# Side-chain swaps in an antibody Fv against a bacterial MbtH domain protein

Target, an MbtH domain protein: MNNPFDNESGEFVVLINDEGQHSLWPTFRETPKGWRIAFGEGGRSRAECLGYIEQAWTDIRPLSLRA

Starting Fv: VH: QVQLVQSGAEVKKPGSSVKVSCKASGGIFSDLDISWVRQAPGQGLEWMGGIILELDVSNYAQKFQGRVTITADESTSTAYMELSSLRSEDTAVYYCARLPGIDIDDPIDVWGQGTTVTVSS VL: QSVLTQPPSVSEAPRQRVTISCSGSSSNIGKYIFNWYQQLPGKAPKLLIYYNNKRASGVSDRFSGSKSGTSASLAISGLQSEDEADYYCAALDLITSRWVFGGGTQLTVL

Predicted starting complex, target first:
Amino acid sequence: MNNPFDNESGEFVVLINDEGQHSLWPTFRETPKGWRIAFGEGGRSRAECLGYIEQAWTDIRPLSLRA
Amino acid sequence: QVQLVQSGAEVKKPGSSVKVSCKASGGIFSDLDISWVRQAPGQGLEWMGGIILELDVSNYAQKFQGRVTITADESTSTAYMELSSLRSEDTAVYYCARLPGIDIDDPIDVWGQGTTVTVSS
Amino acid sequence: QSVLTQPPSVSEAPRQRVTISCSGSSSNIGKYIFNWYQQLPGKAPKLLIYYNNKRASGVSDRFSGSKSGTSASLAISGLQSEDEADYYCAALDLITSRWVFGGGTQLTVL
Repeated sequence: MNNPFDNESGEFVVLINDEGQHSLWPTFRETPKGWRIAFGEGGRSRAECLGYIEQAWTDIRPLSLRA
Repeated sequence: QVQLVQSGAEVKKPGSSVKVSCKASGGIFSDLDISWVRQAPGQGLEWMGGIILELDVSNYAQKFQGRVTITADESTSTAYMELSSLRSEDTAVYYCARLPGIDIDDPIDVWGQGTTVTVSS
Repeated sequence: QSVLTQPPSVSEAPRQRVTISCSGSSSNIGKYIFNWYQQLPGKAPKLLIYYNNKRASGVSDRFSGSKSGTSASLAISGLQSEDEADYYCAALDLITSRWVFGGGTQLTVL
């Protein structure tokens, strides 16, 4: 397997930025600047992380635009 | 300053394969994520896939899964894209590029000069 | 794979303002960060806007980007003849780490 974002057996976190956007992120890759861990510190399954995103990120508008 | 230099133009027959090279210089090769983007004559840009060089891990657009292979050779600082089972619709200019991603401090935009691949019977 | 829709062409008079839209077709869990590229004839694309609204180095402040949900917009003010080009949005899907390009918009300055 060579695509870490499609690896069902991999370990992931969920990242969040200051606009409330969420991203799936493999644990072996350095956290990008502007993002912090919102869920799964230490690593969780892809399915757990996607489930978190589906429930947590229900309004995709950037927070700065929600007056 | 990172530069990407690609291999020369290719003329291919349908059913064959093409392998385009992309040599990086002026930076640390393993720190790059290299993408491959093609453009058919008179058409738009189309992302084919990319490689995370630090990990030697490739990611492909769904359309190209099974026909494209993206690899790298760290010893020569060169990334490769191989497209198999060529058809006339694959006639295009093929670019390698570094596309800025989700890192807010990463504005690096580098494109190779492009490689023209012509598929004709 | 998601489709990004751009108008095929836009035109506007010199010194005026034009907006080029880029709309995603899906609102599933696929979420986007947008870049914008300018392509002059016979040239490789050049980055204008990255990370939704940040201007690349050396890009005039006449260019600005914005994002709303799965959609993005590029605005060009003070139009000049040198702005005639093709413009592409590109979206990075935050879940799959895959890019998709819009179909491109040909800008004509009348």

Residues are numbered sequentially along each chain, and antibody residues are marked VH or VL. All structures and binding changes were computed, and none was checked by experiment.

The site combined strand residues (Q21 to W25), loops (N3, F28, R29, P32 to W35) and helical residues (including F5, D6, L50 and W57). At the start, VH CDR-H3 lay against target W25 and P32 to W35, while VL CDR-L3 ran along the strand. Salt bridges joined VH D33 to target R29 and VL R98 to target D6.

## VH D to L at position 103

With D swapped to L in CDR-H3, the Fv was predicted to be a weaker binder. The aspartate had rested against target P32 and K33. In a different pose, leucine touched target W25, P32 and W35 but left K33. The added hydrophobic contact may not have repaid the loss of a negative charge near that lysine.

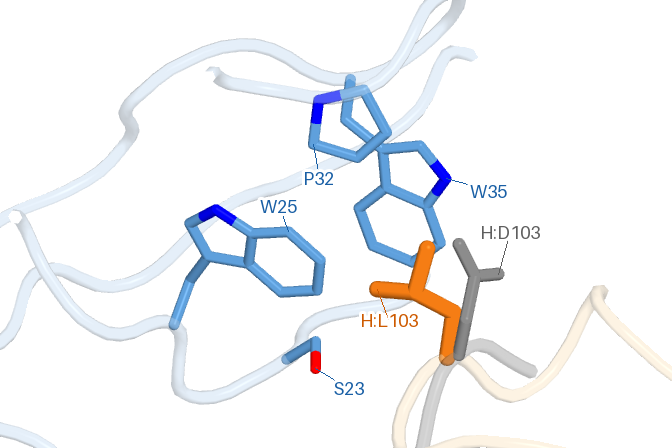
VH D to L at position 103 near target W25, P32 and W35, with the old binder laid onto the new pose, the old side chain gray, the new one orange and target residues blue. The close-ups each come from a single predicted structure, whose polar contacts are dashed; the discussion ignores those that don't recur across predictions.

## VL S to Y at position 97

Carrying S to Y in CDR-L3, the modelled complex appeared far more stable. Serine had touched only target F5, whereas tyrosine reached both F5 and W25. Its ring probably covered aromatic surface that serine was too small to reach. This design became the running best.

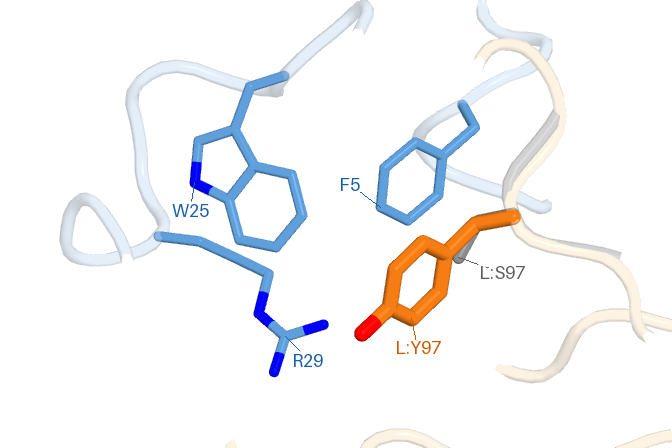
VL S to Y at position 97, with target F5, W25 and R29.

## VL L to D at position 94

For L to D in CDR-L3, the predicted result was a large loss of binding. Leucine had nestled against target Q21, S23 and W35, with backbone hydrogen bonds to S23 and L24. The variant could not be placed reliably, so its contacts are unknown, but burying a charge beside tryptophan would plausibly be costly.

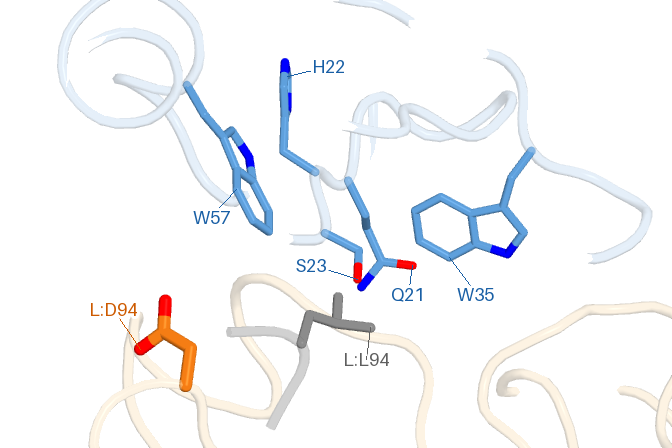
VL L to D at position 94, laid onto the earlier design's pose, with target Q21, S23 and W35.

## VH D to T at position 105

The D to T form of CDR-H3 was expected to grip the target less tightly. Both side chains lay against target K33, so the contacts did not explain the drop. Lost electrostatic attraction to the lysine is one possibility.

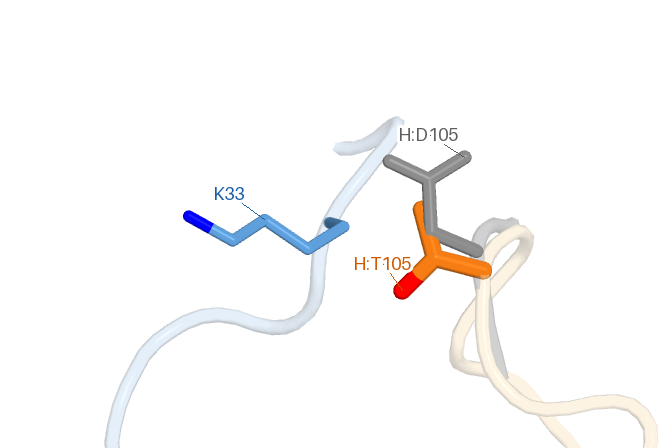
VH D to T at position 105, with target K33.

## VH D to K at position 103

Predicted binding fell sharply with D to K. In the running best, aspartate touched target P32 and K33 and hydrogen-bonded to the K33 backbone. Lysine found no lasting contact, and the pose shifted. VH L55 moved from target F28 toward W25, R29 and P32, while VH D33 and I52 both lost target R29. Like the leucine swap, this suggested that an acid suits the neighborhood of target K33.

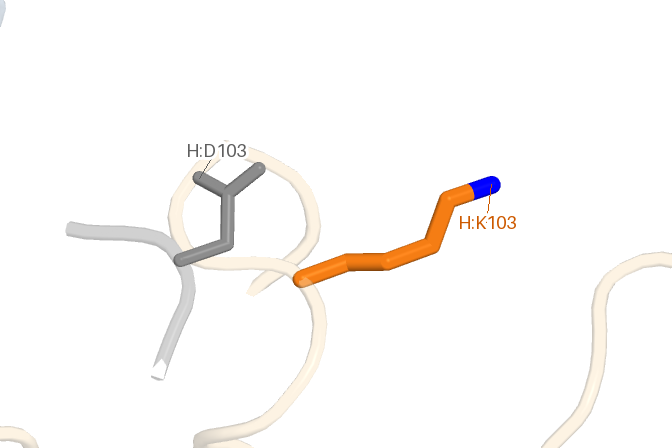
VH D to K at position 103, with the old binder laid onto the new pose.

## VL L to F at position 94

The prediction placed L to F far below the running best. Phenylalanine kept leucine's contacts and hydrogen bonds and added target H22, but neighboring VL I95 lost target L24. The ring may have been too bulky for the loop to sit properly.

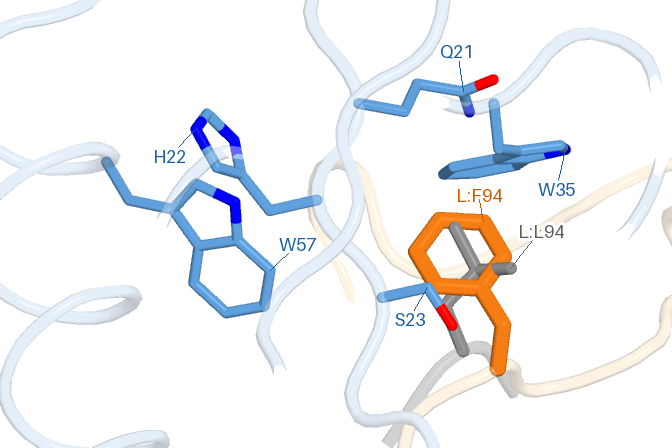
VL L to F at position 94, with target Q21, H22, S23 and W35.

## VL I to V at position 95

With I swapped to V in CDR-L3, the Fv was predicted to bind much like the running best. The shorter side chain kept target L50 but lost L24, while VH V57 picked up target M1. This position apparently tolerated one less carbon, but the swap was not kept.

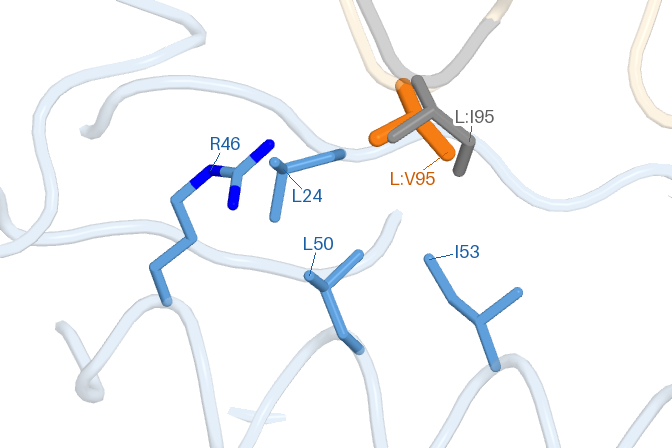
VL I to V at position 95, with target L24, L50 and I53.

## VL K to L at position 31

Carrying K to L in CDR-L1, the modelled complex appeared about as stable as the running best. Lysine had leaned on target W57, whereas leucine had no consistent partner, and VL I95 gained target I53. The lysine contact was probably minor or offset by that gain. Lysine stayed.

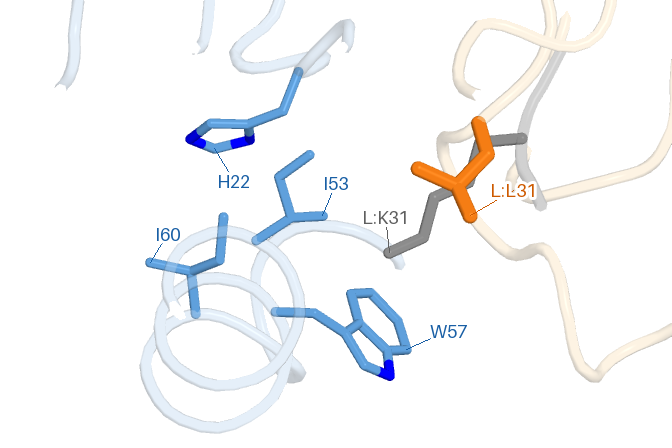
VL K to L at position 31, with target I53, W57 and I60.

## VL L to R at position 94

For L to R, the computed result was a large loss of binding. Arginine retained leucine's packing partners and the backbone bond to target L24, but traded the S23 hydrogen bond for one to the H22 backbone. VL I33 also gained target W35. These additions seemingly could not compensate for a long, charged side chain in leucine's place.

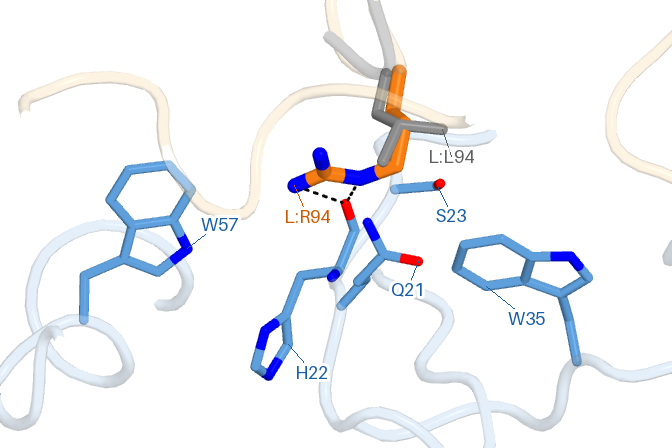
VL L to R at position 94, with target H22, S23 and W35.

## VL L to I at position 94

The L to I form was expected to grip far less tightly. Isoleucine touched target Q21 and H22 and kept the S23 hydrogen bond, but lost its packing on S23 and W35 and the backbone bond to L24. VL I95 moved from target L50 to S23, and VL I33 gained target W35. Since even an isomer fell short, leucine's shape probably mattered as well as its hydrophobicity.

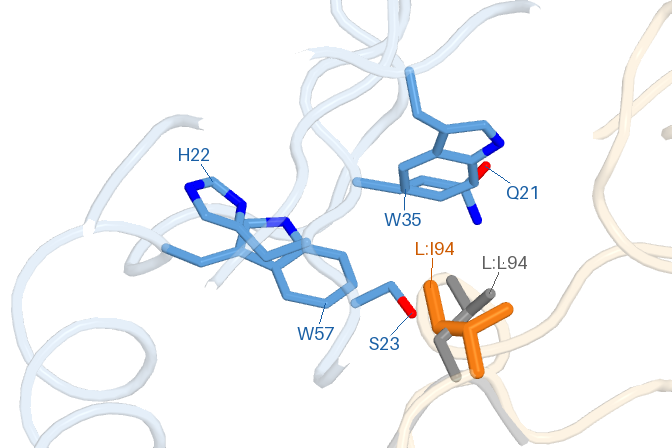
VL L to I at position 94, with target Q21, H22 and W35.

## VL Y to P at position 32

Predicted binding dropped steeply with Y to P in CDR-L1. The tyrosine's backbone had hydrogen-bonded to target Q21, whereas proline only grazed Q21 and I60. Several other contacts rearranged, with VL L94 trading target Q21 for W57 and VH D105 leaving target K33. Proline lacks a backbone NH and restricts loop shape, and either could have broken the bond.

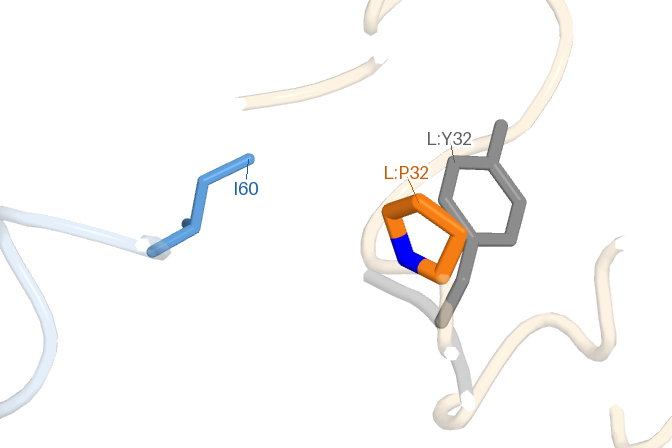
VL Y to P at position 32, with target I60.

## VL G to M at position 30

The prediction placed G to M in CDR-L1 above the running best. Glycine had made no stable contact. Methionine lay against target G20, Q21 and I60, its backbone hydrogen-bonded to Q21, and VL I95 gained target I53. A flexible, nonpolar side chain likely filled unused space at the edge of the site. This design became the running best.

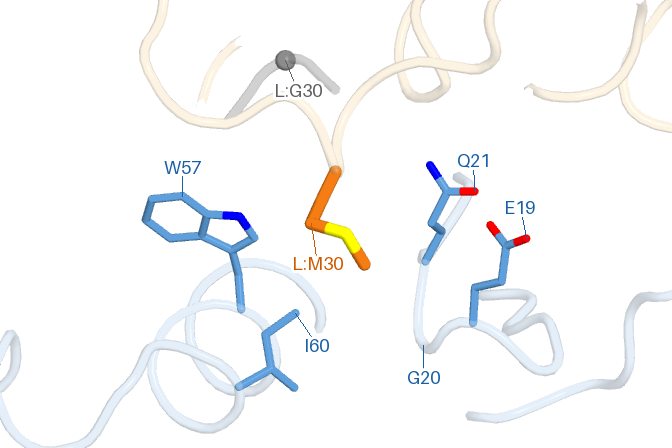
VL G to M at position 30 near target G20, Q21 and I60, with the old binder laid onto the new pose.

## VL Y to R at position 51

With Y swapped to R in CDR-L2, the Fv was predicted to be a much weaker binder. Tyrosine had hydrogen-bonded to target N17 and packed against W35, and arginine held neither. The pose shifted, VH I104 displaced VH I102 at target W25 and P32, and the salt bridge to target R29 broke. Tyrosine's ring and hydroxyl probably helped to orient the Fv.

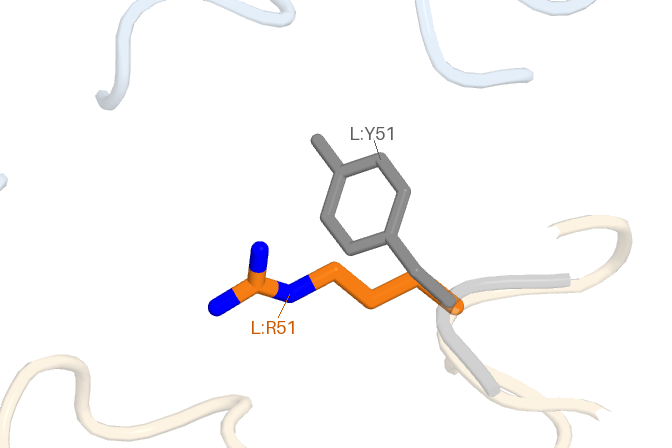
VL Y to R at position 51, with the old binder laid onto the new pose.

## VH I to M at position 102

Carrying I to M in CDR-H3, the modelled complex appeared more stable. Both residues packed against target W25, P32 and W35, with a backbone hydrogen bond to W35. Elsewhere, VL Y97 gained packing and a hydrogen bond with target R29. VH D103 lost target P32 and its bond to the K33 backbone, and VL M30 lost target G20. Unbranched methionine may have settled better between the tryptophans, letting its neighbors adjust. This design became the running best.

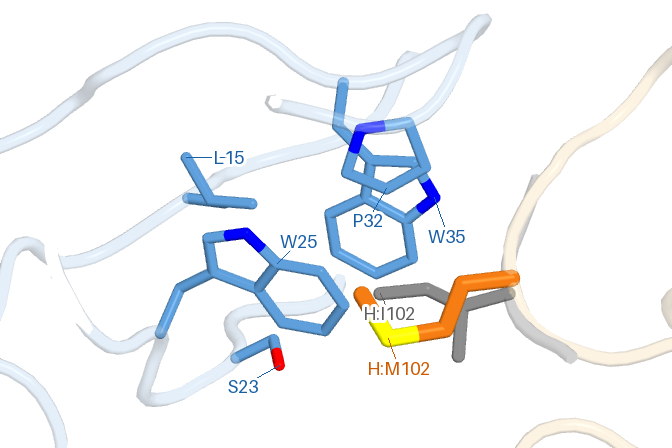
VH I to M at position 102, with target W25, P32 and W35.

## VL I to H at position 29

For I to H in CDR-L1, the predicted result was rough parity with the running best. Isoleucine had only brushed target Q21, and histidine made no persistent contact, so there was probably little to lose. The swap was not kept.

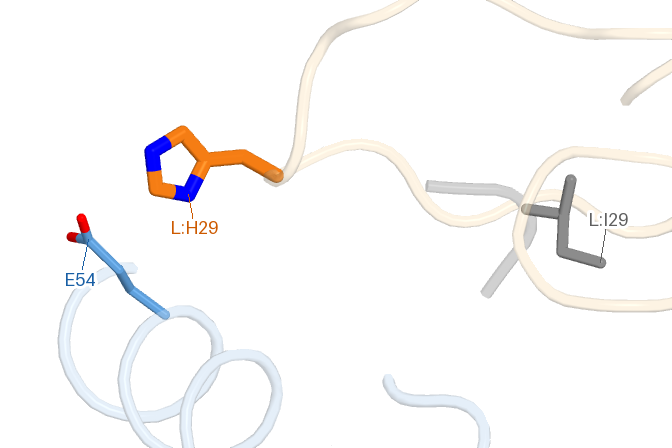
VL I to H at position 29 near target E54, with the old binder laid onto the new pose.

## The final design

The best design combined VL S to Y at position 97, VL G to M at position 30 and VH I to M at position 102. It was predicted to bind far better than the starting Fv, with a confidently modelled interface.

Final Fv: VH: QVQLVQSGAEVKKPGSSVKVSCKASGGIFSDLDISWVRQAPGQGLEWMGGIILELDVSNYAQKFQGRVTITADESTSTAYMELSSLRSEDTAVYYCARLPGMDIDDPIDVWGQGTTVTVSS VL: QSVLTQPPSVSEAPRQRVTISCSGSSSNIMKYIFNWYQQLPGKAPKLLIYYNNKRASGVSDRFSGSKSGTSASLAISGLQSEDEADYYCAALDLITYRWVFGGGTQLTVL

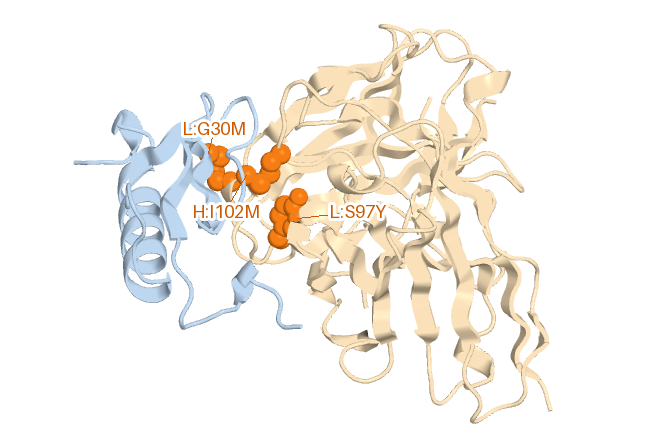
The final complex, with the target pale blue, the binder pale orange and the side chains that differ from the start as orange spheres.

## What this target wants from a binder

The predictions favored leucine at VL 94, beside target W35 and with its backbone paired to the strand. Acidic, basic, aromatic and beta-branched replacements all fared far worse. They also favored tyrosine at VL 97 for target F5, W25 and R29, tyrosine at VL 51 for target N17 and W35, methionine at VH 102 between the tryptophans, and methionine at VL 30 beside target Q21.

Near target K33, the predictions favored keeping aspartate at VH 103 and 105. They argued against lysine at VH 103, arginine at VL 51 and proline at VL 32. The first two came with a shifted pose and a broken salt bridge to target R29, and the third lost a backbone bond to target Q21. VL 29, 31 and 95 each tolerated the one swap tried, without a predicted gain.